The surface that this binder covers on the TY-Chap N-terminal domain-containing protein is a stretch of β-sheet, with exposed aromatic and aliphatic side chains and a border rich in acidic residues. A 90-residue minibinder meets it with its first, third and fourth strands, a loop and its second helix.

Target sequence: MQQQEHTAAVIARALDKLISEGTDGSYLIVAIDEVYFQFLSIGDLQQRWLYCEAVSNEFLPEGQKLEPEQITALTLLGFVETVETPNYSCDFNISDSAVLADIGRMTLQVFATIYLCPSDSEVDIDLHIEESPPELRLDD

Starting binder: GSLFRAIIMHLKEPSEEATVSYEEEPGGIVTFRLRVGGRLLVVRMTVESPEDERIAEEIRRLFEEAARDPSLIEELIERLKELREEARRR

A model of the two together, with the target as the first chain:
Amino acid sequence: MQQQEHTAAVIARALDKLISEGTDGSYLIVAIDEVYFQFLSIGDLQQRWLYCEAVSNEFLPEGQKLEPEQITALTLLGFVETVETPNYSCDFNISDSAVLADIGRMTLQVFATIYLCPSDSEVDIDLHIEESPPELRLDD
Amino acid sequence: GSLFRAIIMHLKEPSEEATVSYEEEPGGIVTFRLRVGGRLLVVRMTVESPEDERIAEEIRRLFEEAARDPSLIEELIERLKELREEARRR
């Protein structure tokens, strides 16, 4: 209970940092072993969006591949599969910080209930903030 | 535990710039990043054994080759799947 709330809060803070500090090439990966979500910040200063991908069978180990009903559960959450995207994708409009907390909790719930990761799994949080190119100077 | 995770990201804004970077972390964890065209490839793995070192060196070479010749990116992706299977067998 408290461990999951702590982890969700850490994810939310990493997402906030990605949105506020991230440049082109920055990302957040939230993973349990080879099961992962990846996030990119998209949009502009007026409207902030997160682009999210959840791992698909193309990259999952044979013993962890999703069954059709699990894939359906992802699509009911708003994730979409296309030819251009090897994973399932979803865009999140970030209207306030409460949305980030909801996303953090959603990732943990999906690990547990869709990808069936054990409840004691260690969550790897890999935040990368890319340095801006020298010829692109924008006020923060 | 031994980690091997290869992630392919499709960037919304394609870039003409190609970049390669490598990062070492405590615990023998190495992260390889390749940005080329509209793709960002990230491989994160533990390097504990000589076989891990061989795999890591091959990834480094492949990333550098694809940075110089973006037409190799699809072959690189397929090779990463093979290296993932090799890593799982160790």

All structures here are computed, and each binding outcome is judged from the modelled interface rather than measured. Each trial alters the best design so far, called the reference. Residues belong to the binder unless assigned to the target.

## Trial 1

Say we engineer Arg35Leu into the binder: gain, loss, or no real change in predicted binding? Loss. On the third strand, Arg35 forms a salt bridge with target Asp24 and a hydrogen bond to its backbone, whereas leucine finds no lasting partner. Other contacts appear elsewhere, so the cause is uncertain. The starting design remains the reference.

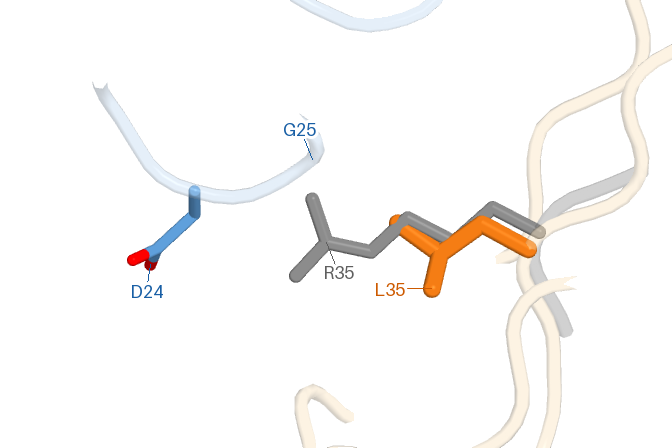
Arg35Leu near target Asp24 and Gly25, with the old side chain gray, the new one orange and target residues blue. Here and below, any dashes link polar atoms that lie close in one sampled model; the text goes by what most predictions agree on, which may be fewer bonds.

## Trial 2

Suppose Leu3Ile is present: is the design predicted to be a poorer binder? No, about as good as before. This first-strand residue trades packing against target Asp33 for a glancing contact with target Asp124. The two similar side chains seem interchangeable, and Leu3 stays.

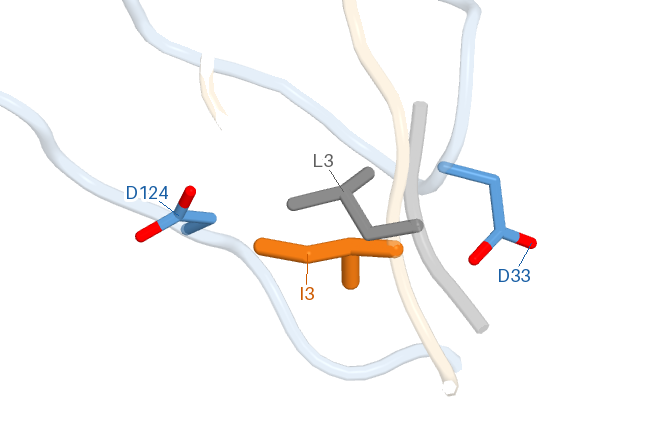
Leu3Ile with target Asp33 and Asp124.

## Trial 3

Could Arg84Gln give the binder a tighter hold? Yes, a tighter hold is predicted. On the second helix, glutamine still rests against target Glu34 but lacks arginine's hydrogen bond to the backbone of target Phe59. Arg88 gains packing against target Glu34, so the shorter side chain may let its neighbor settle. This becomes the reference.

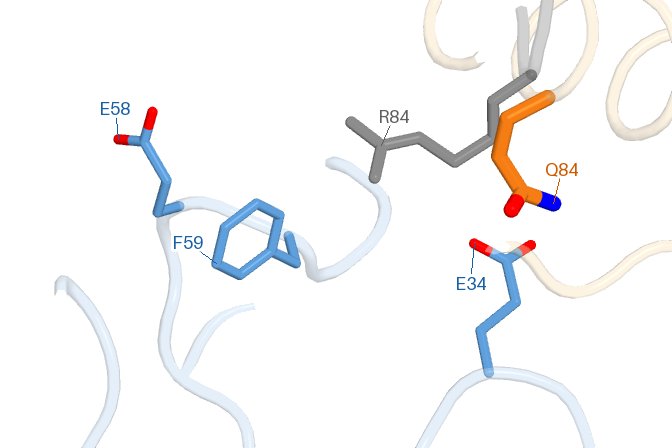
Arg84Gln with target Glu34, Glu58 and Phe59.

## Trial 4

Do Ala6Leu, His10Phe and Ile29Arg together bring stronger binding than the reference? Yes, computed binding is stronger. On the first strand, Leu6 reaches target Phe59, which alanine does not, and Phe10 lies against target Glu84 and Thr85, which histidine only grazes. Position 29, previously out of contact, gains a salt bridge to target Asp124. Any of these could contribute, and all three enter the reference.

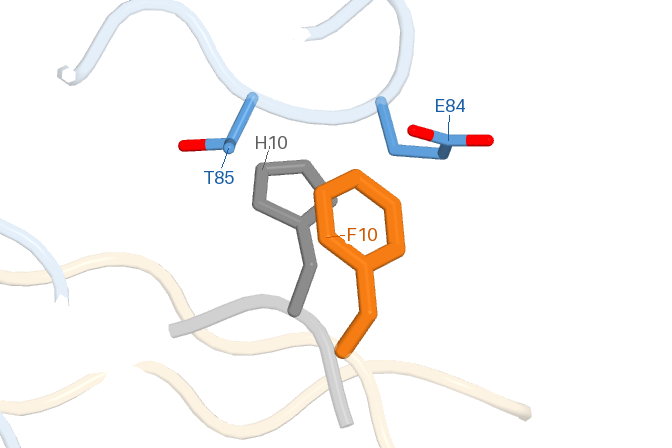
His10Phe with target Glu84 and Thr85.

## Trial 5

Is binding preserved in the Ile8Asn variant? No, it is predicted to fall. Ile8, on the first strand, packs against target Phe59, while asparagine merely brushes target Gln38, Glu53 and Phe59. A polar amide probably covers the aromatic ring less well. Ile8 stays.

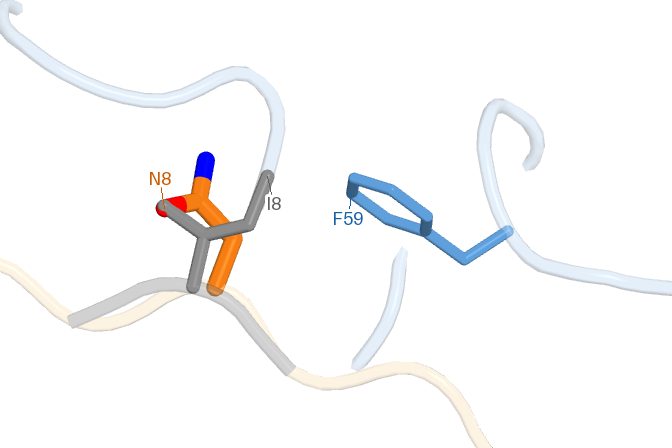
Ile8Asn beside target Phe59.

## Trial 6

Say we introduce Leu3Ser, Leu40Phe and Glu64Gln: gain, loss, or no real change? A large predicted loss. Position 3 still meets target Asp33, position 40 still covers target Gly25 and Tyr27, and position 64 remains out of contact. Elsewhere, Phe4 loses its backbone hydrogen bond to target Glu34, and Met9 leaves target Ile29. The first strand may be disturbed, but no single substitution can be blamed. None is kept.

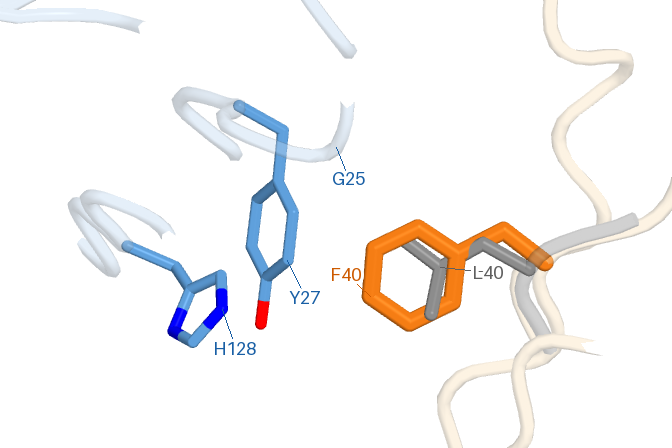
Leu40Phe with target Gly25, Tyr27 and His128.

## Trial 7

Suppose Leu6Phe, Val42Phe and Gln84Phe are present: is this a poorer binder? Yes, a far poorer one is predicted. In the reference, Leu6 meets target Phe59, Val42 meets target Tyr27, and Gln84 skims target Glu34 and Phe59. The variant cannot be placed reliably on the target, so crowding by the three rings is only a guess. The reference stands.

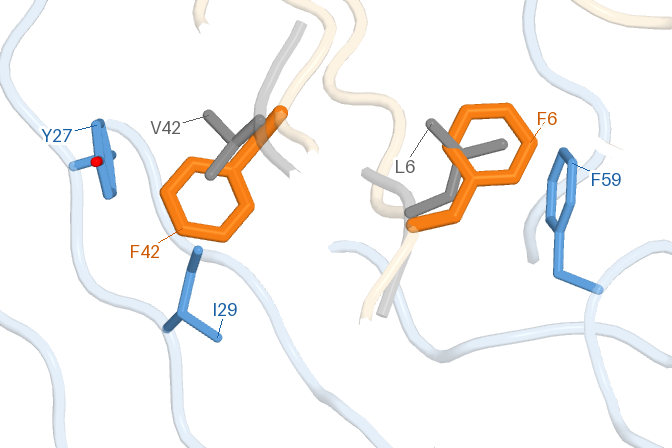
Val42Phe and Leu6Phe with target Tyr27, Ile29 and Phe59.

## Trial 8

Could Pro50Glu tighten the binder's hold? No, the modelled hold stays similar. Neither residue engages the target from this position in the first helix, which probably explains the indifference. Pro50 stays.

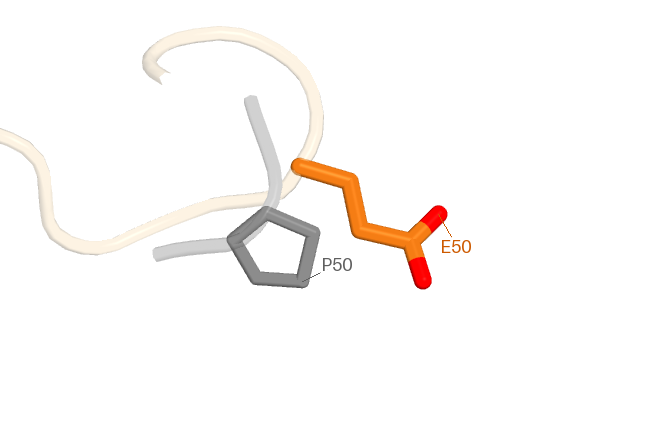
Pro50Glu, with no target residue close enough to draw.

## Trial 9

Do Leu11Arg, Ala18Glu and Arg33Lys strengthen binding? No, predicted binding weakens. Loop residue 11 moves from target Asp24 to target Tyr51, and loop residue 18 stays out of contact. Lys33 keeps the hydrogen bond to target Tyr27 but swaps packing against target His128 for a salt bridge to target Asp126. The cost may lie elsewhere, as Arg29 loses its salt bridge to target Asp124 and Arg35 its hydrogen bond to target Asp24. All three are dropped.

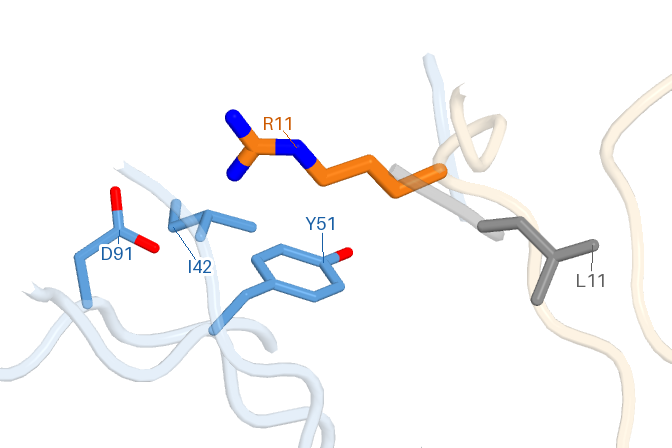
Leu11Arg with target Ile42, Tyr51 and Asp91, the old binder overlaid on the new pose.

## Trial 10

Is binding preserved with Ile77Arg? No, the prediction drops sharply. Ile77, in the second helix, has no lasting target contact, and arginine only grazes target Glu58 and Phe59. Lys81 comes off target Phe59, and Phe4 loses its backbone bond. Isoleucine may support the binder's own packing, and it stays.

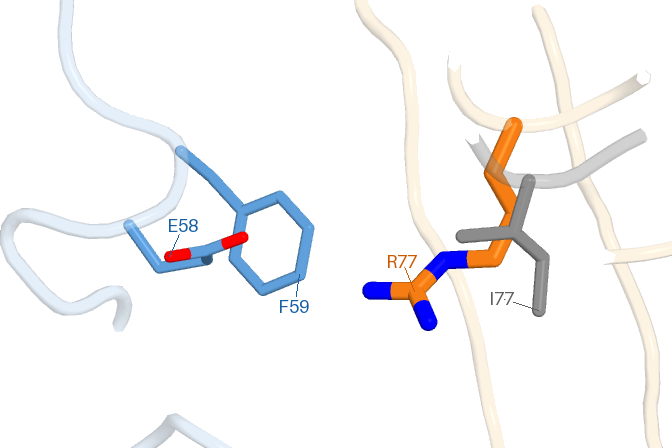
Ile77Arg near target Glu58 and Phe59.

## Trial 11

Say we make Arg5Phe: gain, loss, or no real change? A large loss in computed binding. Both side chains lie against target Ala31 and Tyr36, but arginine also hydrogen-bonds to the backbone of target Asp33 and pairs with target Asp124. Phenylalanine can do neither, which suggests that packing alone is insufficient here. Arg5 stays.

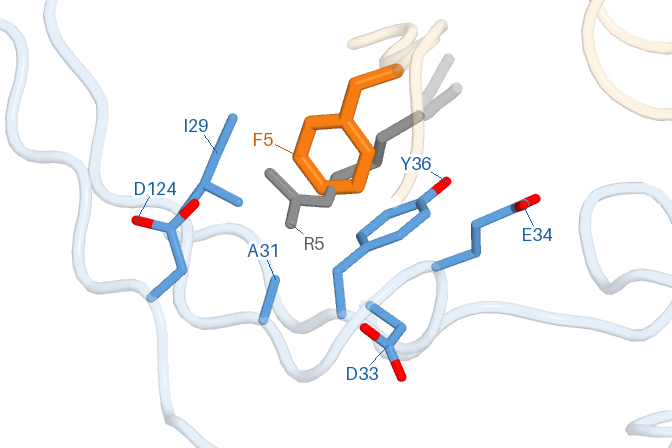
Arg5Phe with target Ala31, Asp33, Tyr36 and Asp124.

## Trial 12

Suppose the design carries Leu11Thr, Arg35Phe and Arg44Val: is it a poorer binder? No, it is predicted to be about as good. Residue 11 leaves target Asp24, and residue 44 gives up salt bridges to target Asp124 and Asp126. Phe35 replaces a hydrogen bond with packing against target Asp24, Gly25 and Glu130. Gains and losses may cancel, and the reference is unchanged.

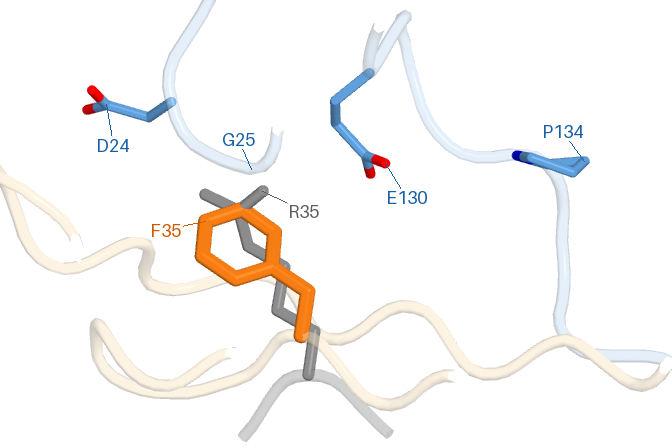
Arg35Phe with target Asp24, Gly25 and Glu130.

## Trial 13

Could Gln84Glu give a tighter hold? No, a much looser one is predicted. Glutamine lightly touches target Glu34 and Phe59, while glutamate keeps neither contact. Leu6 also comes off target Phe59. The side chains are similar in size, so repulsion from target Glu34 and Glu58 is a plausible cause. Gln84 stays.

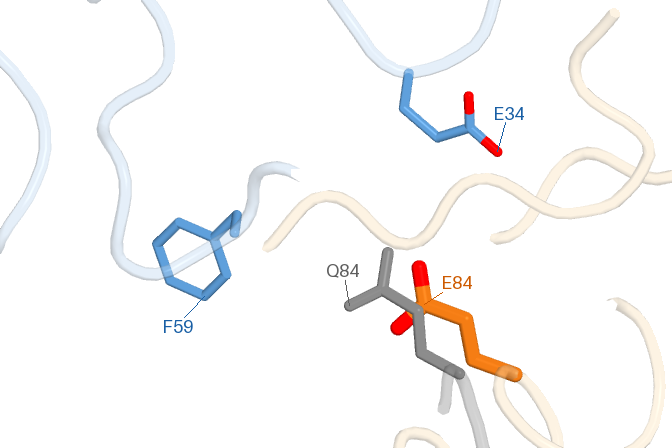
Gln84Glu near target Glu34 and Phe59.

## Trial 14

Does Arg88Lys bring stronger binding? No, modelled binding matches the reference. On the second helix, lysine retains the salt bridge to target Glu34 and the contact with target Pro61. Gln84 takes over the hydrogen bond to the backbone of target Phe59, perhaps compensating. The substitution is not kept.

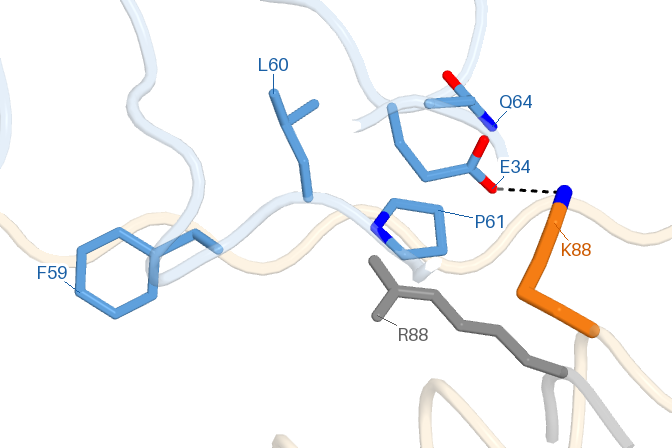
Arg88Lys with target Glu34, Phe59 and Pro61.

## Trial 15

Is binding preserved with Ile7Phe, Arg33Gln and Lys81Phe? No, it is greatly reduced in the prediction. Phe7 keeps target Ile29 and Tyr36 but loses target Gln38. Gln33 lacks the hydrogen bond to target Tyr27, and Phe81 lacks the salt bridge to target Glu58. The whole binder shifts, and the individual effects cannot be separated. None is carried forward.

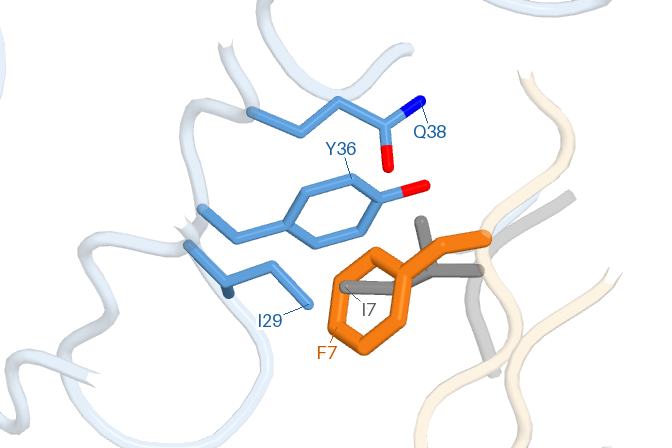
Ile7Phe with target Ile29, Tyr36 and Gln38.

## Trial 16

Say we build in Arg88Phe: gain, loss, or no real change? A predicted gain. Arginine's salt bridge to target Glu34 and hydrogen bond to target Phe59 disappear, but the ring spreads across target Glu34, Phe59, Leu60 and Pro61. Covering this largely nonpolar patch seems worth more than the charge pair that arginine or lysine offers. This becomes the reference.

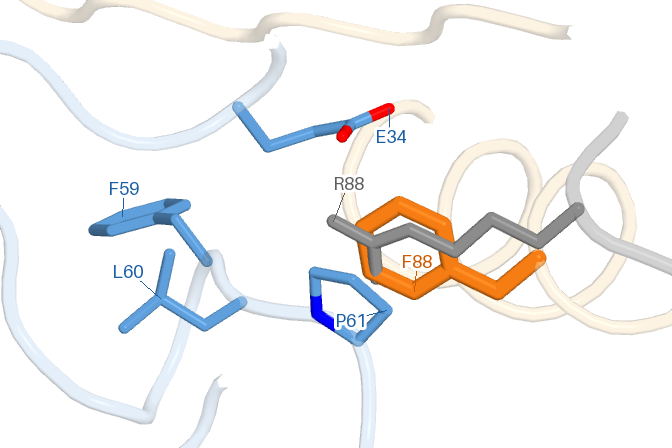
Arg88Phe with target Glu34, Phe59, Leu60 and Pro61.

## Trial 17

Suppose Phe4Ala is present: is this a poorer binder? Yes, it is expected to be far poorer. Residue 4 loses its backbone hydrogen bond to target Glu34, and Lys12 and Glu13 lose theirs to target Asp24. Alanine has the same backbone atoms, so the ring probably acts indirectly, by holding the first strand in place. Phe4 stays.

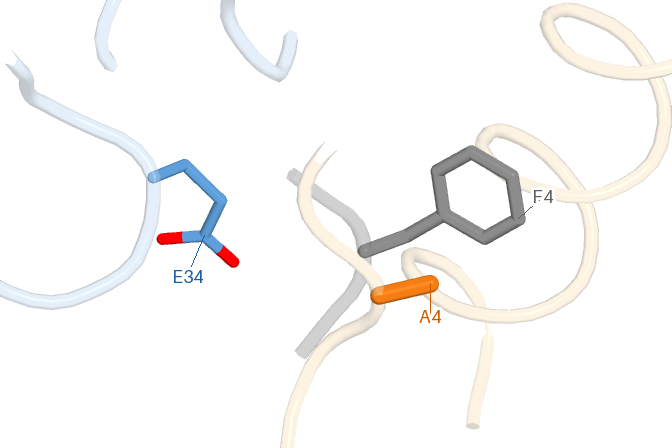
Phe4Ala beside target Glu34.

## Trial 18

Could Arg35Thr tighten the hold? No, the computed hold stays similar. Arginine bonds to the backbone of target Asp24 and pairs with target Glu130, while threonine has no lasting partner. The contacts do not explain why this is tolerated when leucine, in the starting design, is not. Arg35 stays.

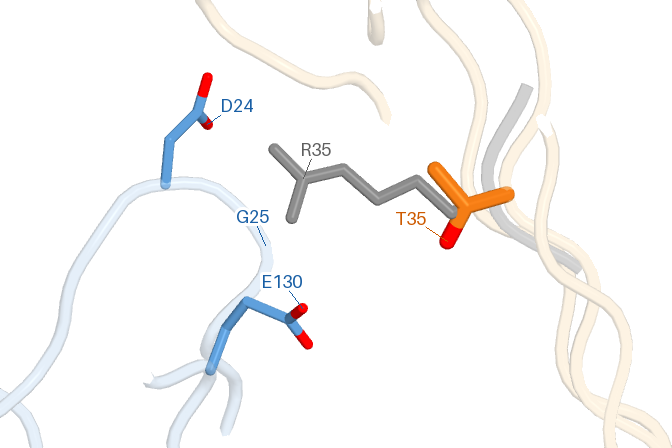
Arg35Thr with target Asp24, Gly25 and Glu130.

## What this target wants

The best design comes from trial 16 and carries Ala6Leu, His10Phe, Ile29Arg, Arg84Gln and Arg88Phe. It is predicted to bind far better than the start, with a confidently modelled interface.

Final binder: GSLFRLIIMFLKEPSEEATVSYEEEPGGRVTFRLRVGGRLLVVRMTVESPEDERIAEEIRRLFEEAARDPSLIEELIERLKELQEEAFRR

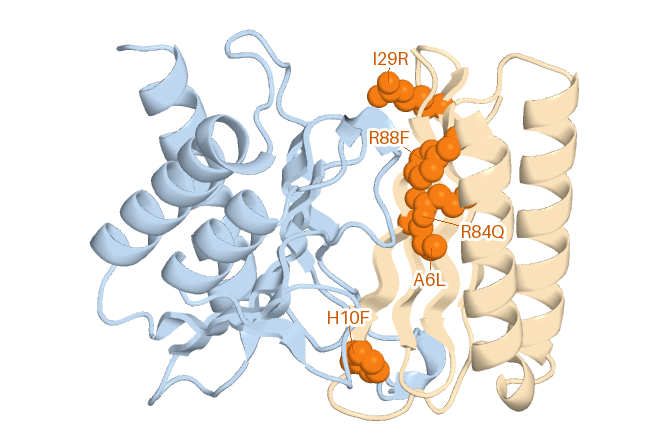
The final complex, with the target pale blue, the binder pale orange and side chains that differ from the start as orange spheres.

The predictions favor a well-seated first strand, with the backbone of residues 4, 6 and 8 bonded to target Glu34, Tyr36 and Gln38. They favor arginine at 5, reaching target Asp33 and Asp124, and nonpolar side chains around target Phe59: leucine at 6, isoleucine at 8 and phenylalanine at 88. Neutral glutamine fares best of the residues tried at 84. Ile7, Arg33, Leu40, Val42 and Lys81 also line the interface, though they are tested only in combinations.

The models disfavor a negative charge at 84, a small polar residue at 8 and loss of the charged group at 5. They also argue against replacing Phe4 or Ile77, whose side chains appear to support the interface without touching the target.